Q: What is the target, and where does the binder sit?

A: The target is bacterial peptide deformylase, which removes the formyl group from newly made proteins. The site spans several loops, short stretches of strand and nearby helices, including one at the target's C-terminus. All structures and binding effects here are computed rather than measured, and may be mistaken.

Q: Here is the target: MKILRRRQFGNPVLRQKTTRLSSARIQSGEIQDLIADMRNTLERRQYGVGLAAPQIGKSLALSVIGIKPTPTRPELQRQNLVIINPEITKLYGKKDNMWEGCVSGAEMYAQVPRHKKVRLKWQDENAKTHEKNFAGFMAHVIQHEVDHLDGILFVDRVEDTKTYMTFSEYKKMTRTKKA

And here is the starting minibinder, 94 residues long: MTVFELLKKADEDGENEEEIFQEAFRLLIAQLEAEKRLVQEDKGNDPDGILDDVEEVTEDLIYIAKRAESLEQIREAFGLLDMFLNMMMMRSNS

Backbone model:
């Protein structure tokens, strides 16, 4: 299994609307190998929670999610999910802000508001259709990952542009408190 | 109890703040030291090229937490840790 290279801002693949996969193609060796590679790539990252196929140069309606609790968010459930051909059928609940960012250029972060609840229809890695409600952090991640499959990036969802911060400025905050 | 639960308890009823501070202090430092060990163990496998930065931030947060003298200072260090973990979880290459 390979660790897949990520695509940066400006690569046209990140702005394309992805191709849906037929059930037969989902079950093909090609797509099963890609799913395994994406899972392995995400598993080897210490902190990432999602990987969408456009991020690795494939304009396919496919994403993988891997969530686990952290010291500051002990309520998070361990969840691994393969999401193919997703459709958000309902967005509801108040929006909450979370920090989102990318590694391109200066490594920028901003607060991105997303709905606390979603209803998602999707196919899994066996081409089986599911429809389920999600809330909280998983709902936030789902909205982020589904956006990638529609060519939408976090910068498109930022409402308060004054929240932009480079990682180097974040590190200055911890260093200032240290002094 | 976790640091998250201790801070929530202090916000909700305000009682036993010194006892909560002492326990939150001990647990926060333990959590940060555990994170430092995980980062050090994983340095040979760093496909995103971030573990030096993660170690640097973790060491700064340990220093800040060890010097805390109040529950509010623990809350500040915990908030910096939460912001950091949020940034790392929702970090994308796009």
């Amino acid at each position: 299994m390979k660790i897949l290279r990520r695509r940066q801002f400006g690569n046209p693949v990140l702005r394309q609307k992805t191709t849906r996969l037929s059930s037969a193609r989902i079950q093909s060796g090609e797509i099963q190998d890609l799913i395994a590679d994406m899972r392995n790539t995400l598993e080897r990252r210490q902190y990432g929670v999602g990987l969408a196929a456009p991020q690795i140069g494939k304009s396919l309606a496919l994403s993988v999610i891997g969530i686990k609790p952290t010291p500051t968010r002990p309520e998070l459930q361990r969840q691994n999910l393969v999401i193919i051909n997703p459709e958000i059928t309902k967005l509801y609940g108040k929006k909450d802000n979370m920090w989102e960012g990318c590694v391109s250029g200066a490594e920028m972060y901003a607060q991105v508001p997303r709905h606390k609840k979603v209803r998602l229809k999707w196919q899994d890695e066996n081409a089986k259709t599911h429809e389920k409600n999600f809330a909280g952090f998983m709902a936030h991640v789902i909205q982020h990952e589904v956006d990638h499959l529609d060519g939408i990036l976090f910068v498109d969802r930022v409402e308060d542009t004054k929240t932009y911060m480079t990682f180097s400025e974040y590190k200055k905050m911890t260093r200032t408190k240290k002094a | 109890m976790t640091v998250f639960e201790l801070l929530k308890k202090a916000d909700e009823d305000g009682e036993n703040e010194e006892e909560i501070f002492q326990e939150a202090f001990r647990l926060l430092i333990a959590q940060l030291e555990a994170e430092k060990r995980l980062v050090q163990e994983d340095k040979g496998n760093d496909p995103d090229g971030i573990l030096d930065d993660v170690e640097e931030v973790t060491e700064d947060l340990i220093y800040i937490a060890k010097r805390a003298e109040s529950l509010e200072q623990i809350r500040e260090a915990f908030g910096l840790l939460d912001m950091f973990l949020n940034m790392m979880m929702m970090r994308s290459n796009s």

Each step mutates the parent sequence, the best binder so far. What does P47Q do?

A: P47Q ranks about the same. The binder's loop proline only grazes target I3, and glutamine merely brushes I3, L4 and R5. Such marginal contact probably leaves little to gain or lose. The parent sequence stays.

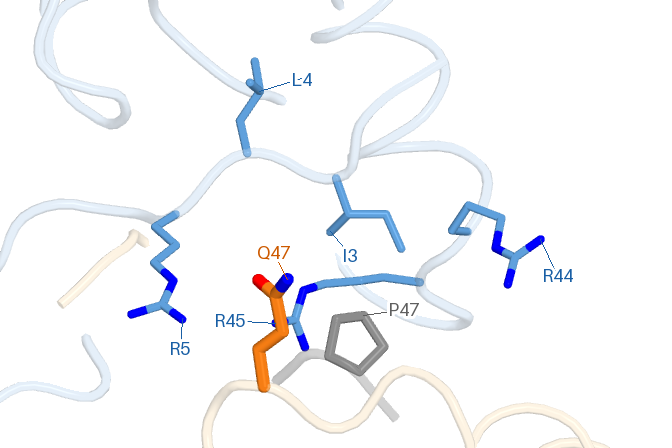
P47Q near target I3, L4 and R5, with the old side chain gray, the new one orange and target residues blue. Throughout, dashed lines are the polar contacts of just the one model drawn; the text counts only contacts that most of the models share.

Q: What about M89Q?

A: It is predicted to be tolerated, without improvement, and is not kept. In binder helix 4, methionine lies against target V49, T70 and F137 and forms a backbone hydrogen bond with V49. Glutamine loses that bond and T70 but still reaches V49 and F137, so its similar length may suffice.

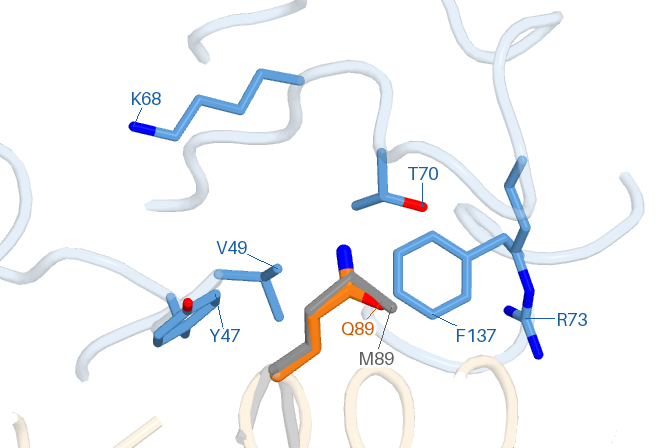
M89Q with target V49, T70 and F137.

Q: How does F84I+S92Y fare?

A: The pair ranks worse. Binder F84 rests on target F167 and Y170, whereas isoleucine keeps only Y170, adding a backbone hydrogen bond to it. In the binder's tail, S92 pairs its backbone with target G101 and V103. Tyrosine gives up those bonds, leaning on V103 and R45 and hydrogen bonding to the latter. Either mutation could be responsible.

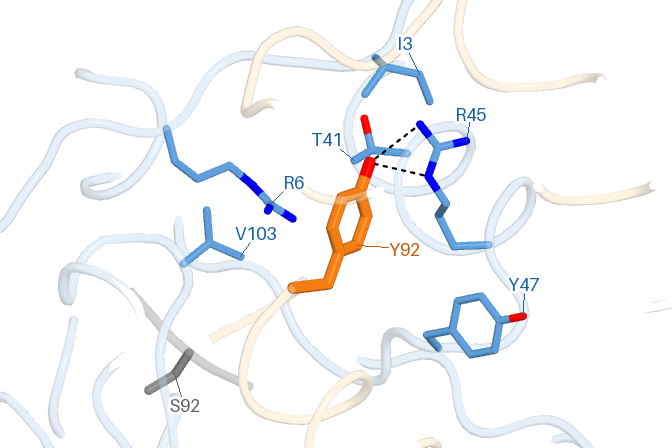
S92Y with target R45 and V103, the old binder overlaid on the new pose.

Q: And F84L?

A: This variant is a better predicted binder and becomes the parent sequence. Leucine keeps both aromatic partners, target F167 and Y170. Binder D53 and V57 gain packing against target K171 and F167 respectively, and binder N45 bonds to the backbone of target R44, though binder I64 loses target T174. The smaller hydrophobic side chain may let the helices settle together more closely.

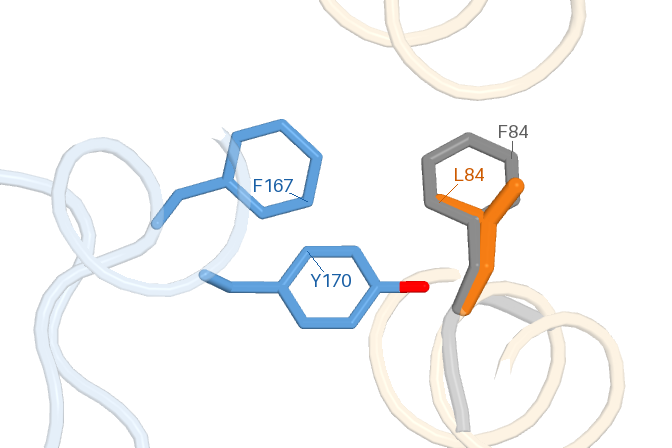
F84L beside target F167 and Y170.

Q: What happens with L80F?

A: L80F ranks far worse. Binder L80 hydrogen bonds through its backbone to target Y170, but the variant cannot be placed reliably on the target. A rigid ring may crowd the target's C-terminal helix, although there are no dependable new contacts to show this.

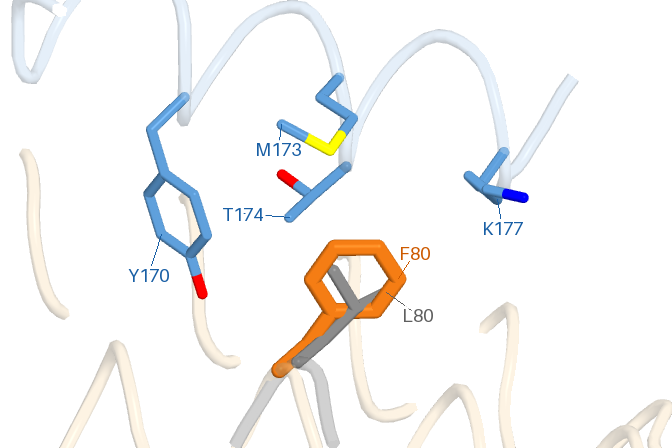
L80F overlaid on the earlier pose, with target Y170, M173, T174 and K177.

Q: What is the effect of L84I+N86R?

A: The predicted effect is strongly negative. Binder L84 touches target F167 and Y170, while binder N86 sits against target M98 and W99 and bonds to the W99 backbone. No convincing arrangement emerges for the variant. Isoleucine branches close to the backbone and arginine is long and charged, so either could fit poorly.

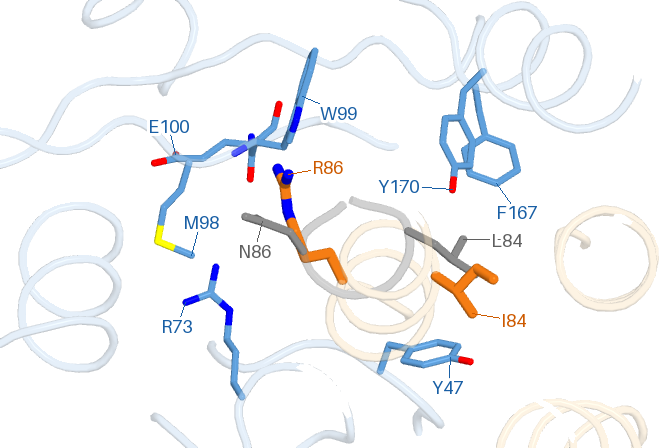
L84I+N86R overlaid on the earlier pose, with target M98, W99, F167 and Y170.

Q: How about M88L+S94I?

A: This pair is predicted to bind far worse. Binder M88 spans target Y47 and F167 and makes a backbone bond with G48, while binder S94 touches target R6. Neither replacement holds a consistent contact, and binder N45 and D60 lose bonds to the target backbone. This step alone cannot separate the two mutations.

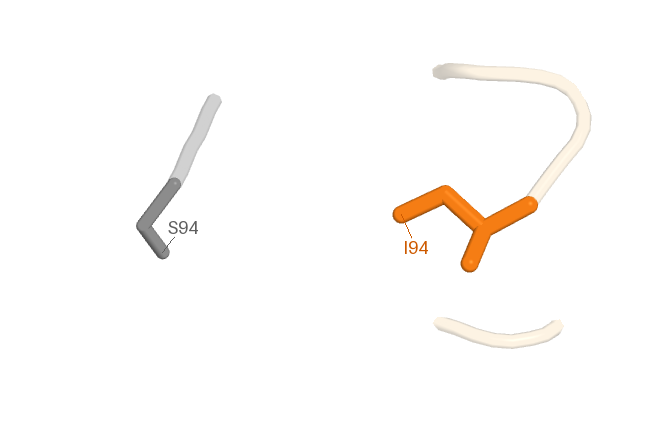
S94I, with the old binder overlaid on the new pose.

Q: And D42N+S94I?

A: It ranks better, and both mutations join the parent sequence. Binder D42 already touches target Q46, and asparagine adds a hydrogen bond to it. At the binder's tip, isoleucine trades serine's contact with target R6 for F9 and C102, suitable partners for a nonpolar side chain. Neither mutation can take sole credit. Since I94 is acceptable here, M88L looks the likelier cause of the previous result.

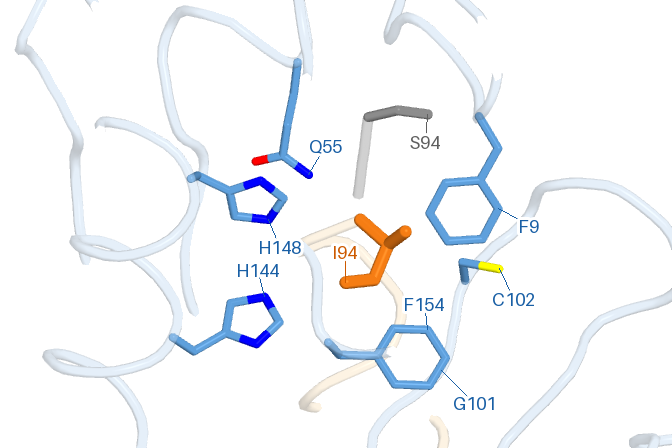
S94I with target F9 and C102, the old binder overlaid on the new pose.

Q: What does N45Y do?

A: The ranking hardly moves, so N45 stays. This binder loop residue exchanges a hydrogen bond to the backbone of target R44 for ring contacts with I3 and R44. Some contacts appear elsewhere while binder L85 loses target Y47, and the changes may simply balance.

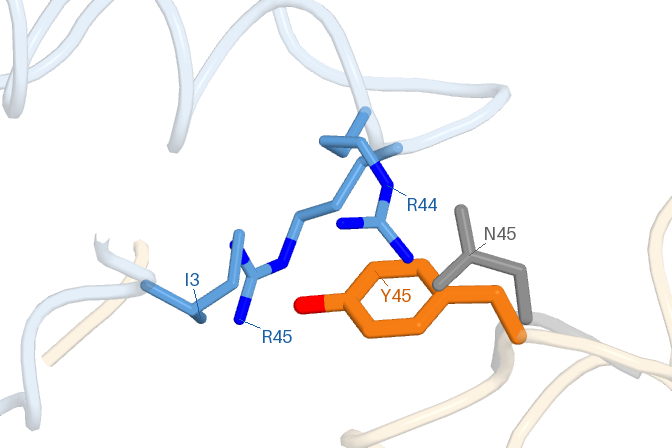
N45Y near target I3, R44 and R45.

Q: What about D60S?

A: D60S is predicted to be very damaging. From binder helix 3, aspartate forms salt bridges with target R175 and K178 and hydrogen bonds with T174 and the R175 backbone. Serine keeps no lasting contact, and the binder sits differently. Short and neutral, it presumably cannot anchor this positively charged end of the target.

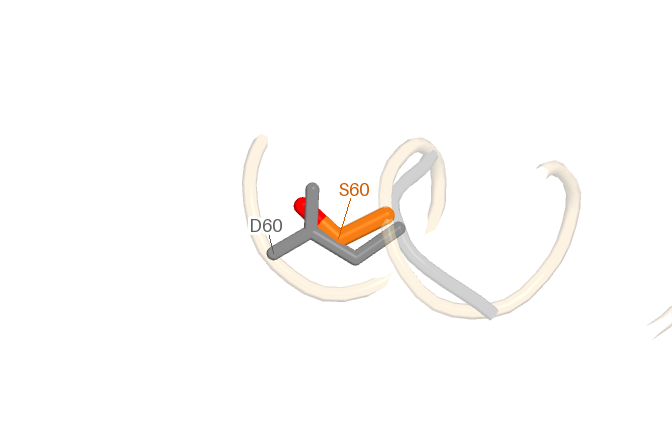
D60S, with the old binder overlaid on the new pose.

Q: How does M90F compare?

A: It ranks level with the parent sequence and is not adopted. Binder M90 nestles among target E100, F137 and H144. Phenylalanine keeps these, adds V49, M98, H140 and V141, and shows a backbone bond with G101. The pocket seems to have room for a ring, but the extra contacts bring no predicted gain.

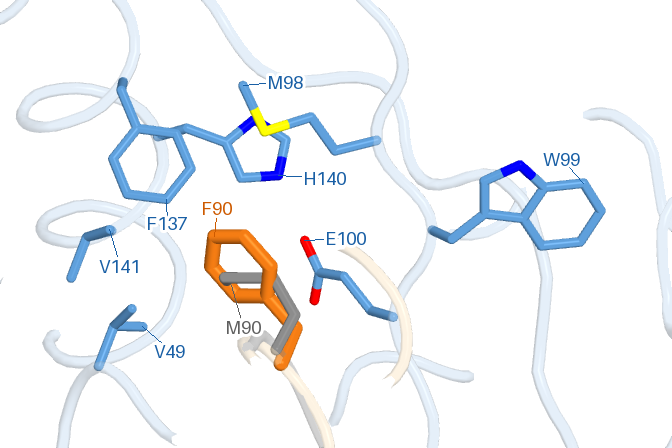
M90F among target V49, M98, E100, F137, H140 and V141.

Q: And R67W?

A: The variant is a far poorer predicted binder. Binder R67 hydrogen bonds to the backbone of target K178, and with tryptophan there is no trustworthy model of the complex. A bulky ring may be unable to replace a flexible, charged hydrogen bond donor, though that contact hardly explains so large a drop.

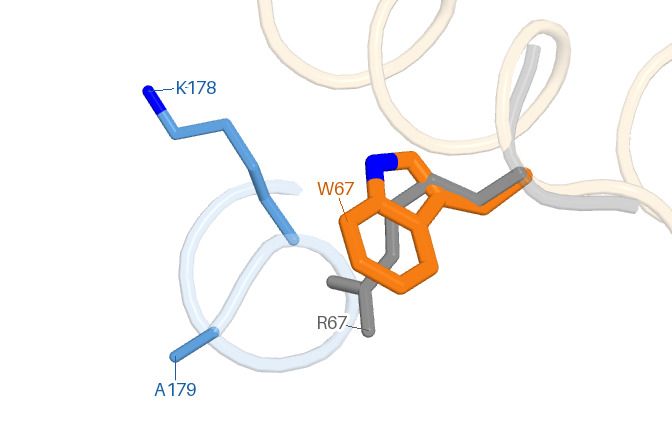
R67W overlaid on the earlier pose, with target K178 and A179.

Q: What comes of L84W?

A: It ranks far worse. Tryptophan retains leucine's partners, target F167 and Y170, and also reaches Y47. Meanwhile binder L51 loses target Y47, binder L61 loses target T174, and binder D60 loses its bond to the backbone of target R175. The large ring may push helix 3 out of place, which would fit leucine also outranking phenylalanine.

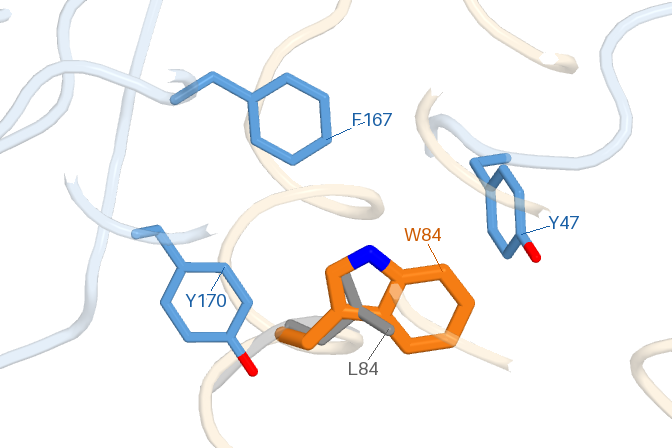
L84W with target Y47, F167 and Y170.

Q: What about E35D?

A: The predicted effect is neutral, and E35 remains. In binder helix 2, glutamate hydrogen bonds to target Y47, whereas the shorter aspartate only skims P71. A few packing contacts disappear elsewhere too, so neither they nor that bond seem decisive here.

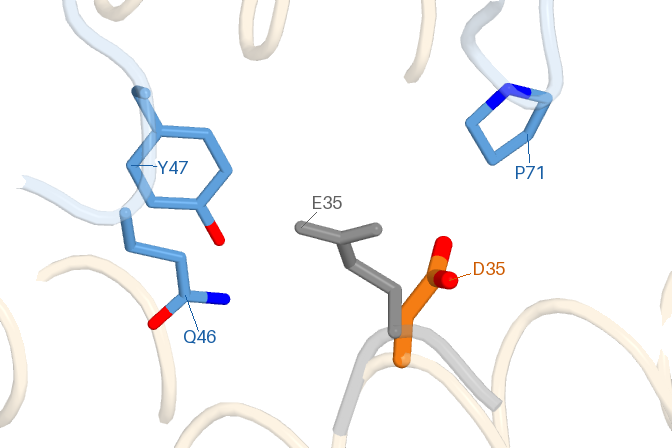
E35D near target Q46, Y47 and P71.

Q: How does Q31W+M90N do?

A: Predicted binding is far worse. Binder Q31 rests against target P71, and binder M90 against target E100, F137 and H144, but the variant's placement is too uncertain to read. Since position 90 accepts both methionine and phenylalanine, a short polar asparagine may leave its pocket underfilled. The bulk of W31 could also contribute.

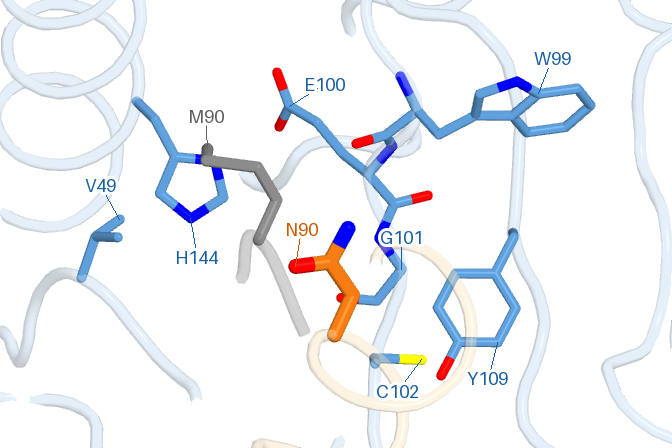
M90N overlaid on the earlier pose, with target V49, E100, G101 and H144.

Q: And F4R?

A: F4R is predicted to be advantageous and enters the parent sequence. By this point binder F4, in helix 1, has no regular target partner. Arginine lies near target R73, a like charge, which does not explain the gain. The benefit may be indirect: binder Q31 and A34 gain contacts with target T72 and P71 respectively, and binder E35 bonds to target T70, although some other contacts are lost.

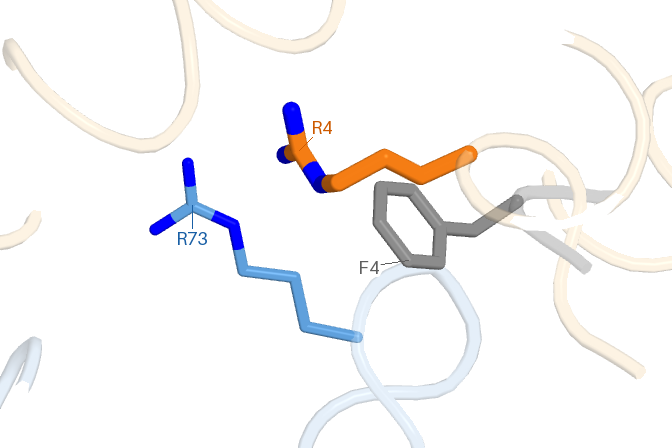
F4R near target R73.

Q: What does S92N do?

A: S92N is a poorer predicted binder. Binder S92 makes backbone bonds with target G101 and V103, touches C102, and hydrogen bonds to H144 and H148. Asparagine keeps G101, C102 and H148 and adds Q55, but loses the V103 and H144 bonds. Binder I94 also leaves target F9, suggesting that a modestly larger side chain displaces the tail.

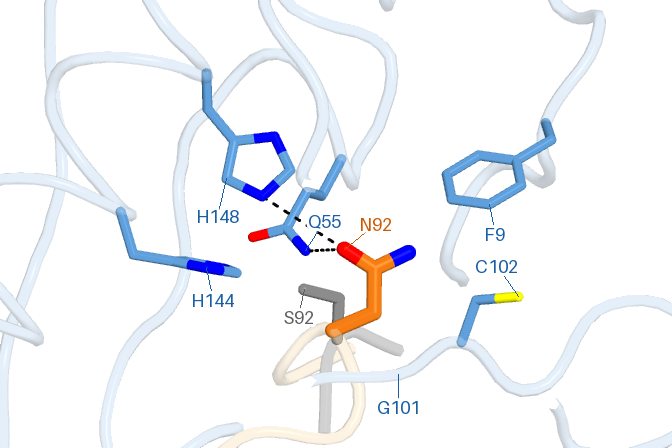
S92N with target Q55, G101, C102, H144 and H148.

Q: How about M88Y?

A: It ranks far worse. Like methionine, tyrosine contacts target Y47 and F167, but binder E35 loses its packing against target Y47 and T70 and its bond to T70. That may be only part of the cause, since E35D is tolerated. Methionine's flexible, unbranched chain may fit between the aromatic rings in a way that tyrosine, and possibly leucine, cannot.

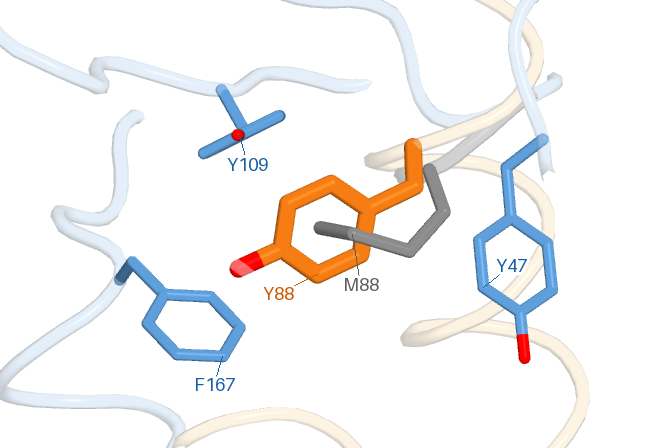
M88Y with target Y47, Y109 and F167.

Q: Which design ranks best overall?

A: The one carrying F4R+D42N+F84L+S94I. It ranks far better than the start, and its interface is predicted with confidence.

Its sequence is: MTVRELLKKADEDGENEEEIFQEAFRLLIAQLEAEKRLVQENKGNDPDGILDDVEEVTEDLIYIAKRAESLEQIREAFGLLDMLLNMMMMRSNI

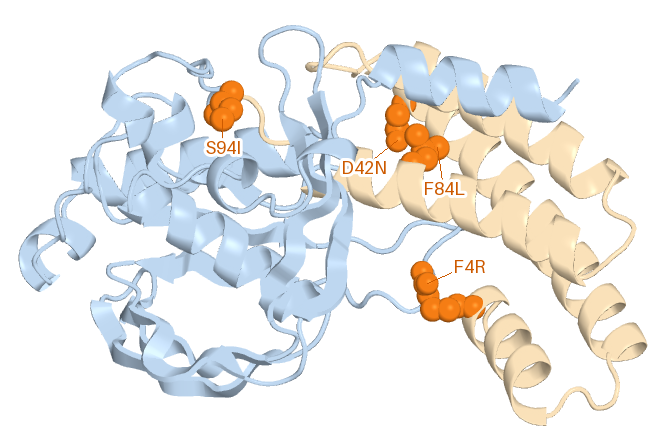
The whole final complex, with the target pale blue, the binder pale orange and side chains that differ from the start as orange spheres.

Q: What does this target want from a binder?

A: The predictions favor a closely fitted hydrophobic face on binder helix 4. That means leucine at 80, leucine at 84 against target F167 and Y170, methionine at 88 between target Y47 and F167, and methionine or phenylalanine at 90 beside target F137 and H144.

On binder helix 3, they favor an acidic D60 facing the target's basic C-terminal end, with R67 retained. In the tail, they favor a small S92 whose backbone pairs with target G101 and V103. A hydrophobic I94 and a hydrogen-bonding N42 are supported as a pair, and R4 helps for less clear reasons. Binder positions 35, 45, 47 and 89 tolerate the replacements tried.

The changes to avoid are bulky rings at binder positions 67, 80, 84 and 88, a larger residue at 92 and loss of the acid at 60. A small polar residue at 90 is also suspect, though it appears only in a double mutant. In these models, a side chain's fit seems to matter more than how many target residues it touches.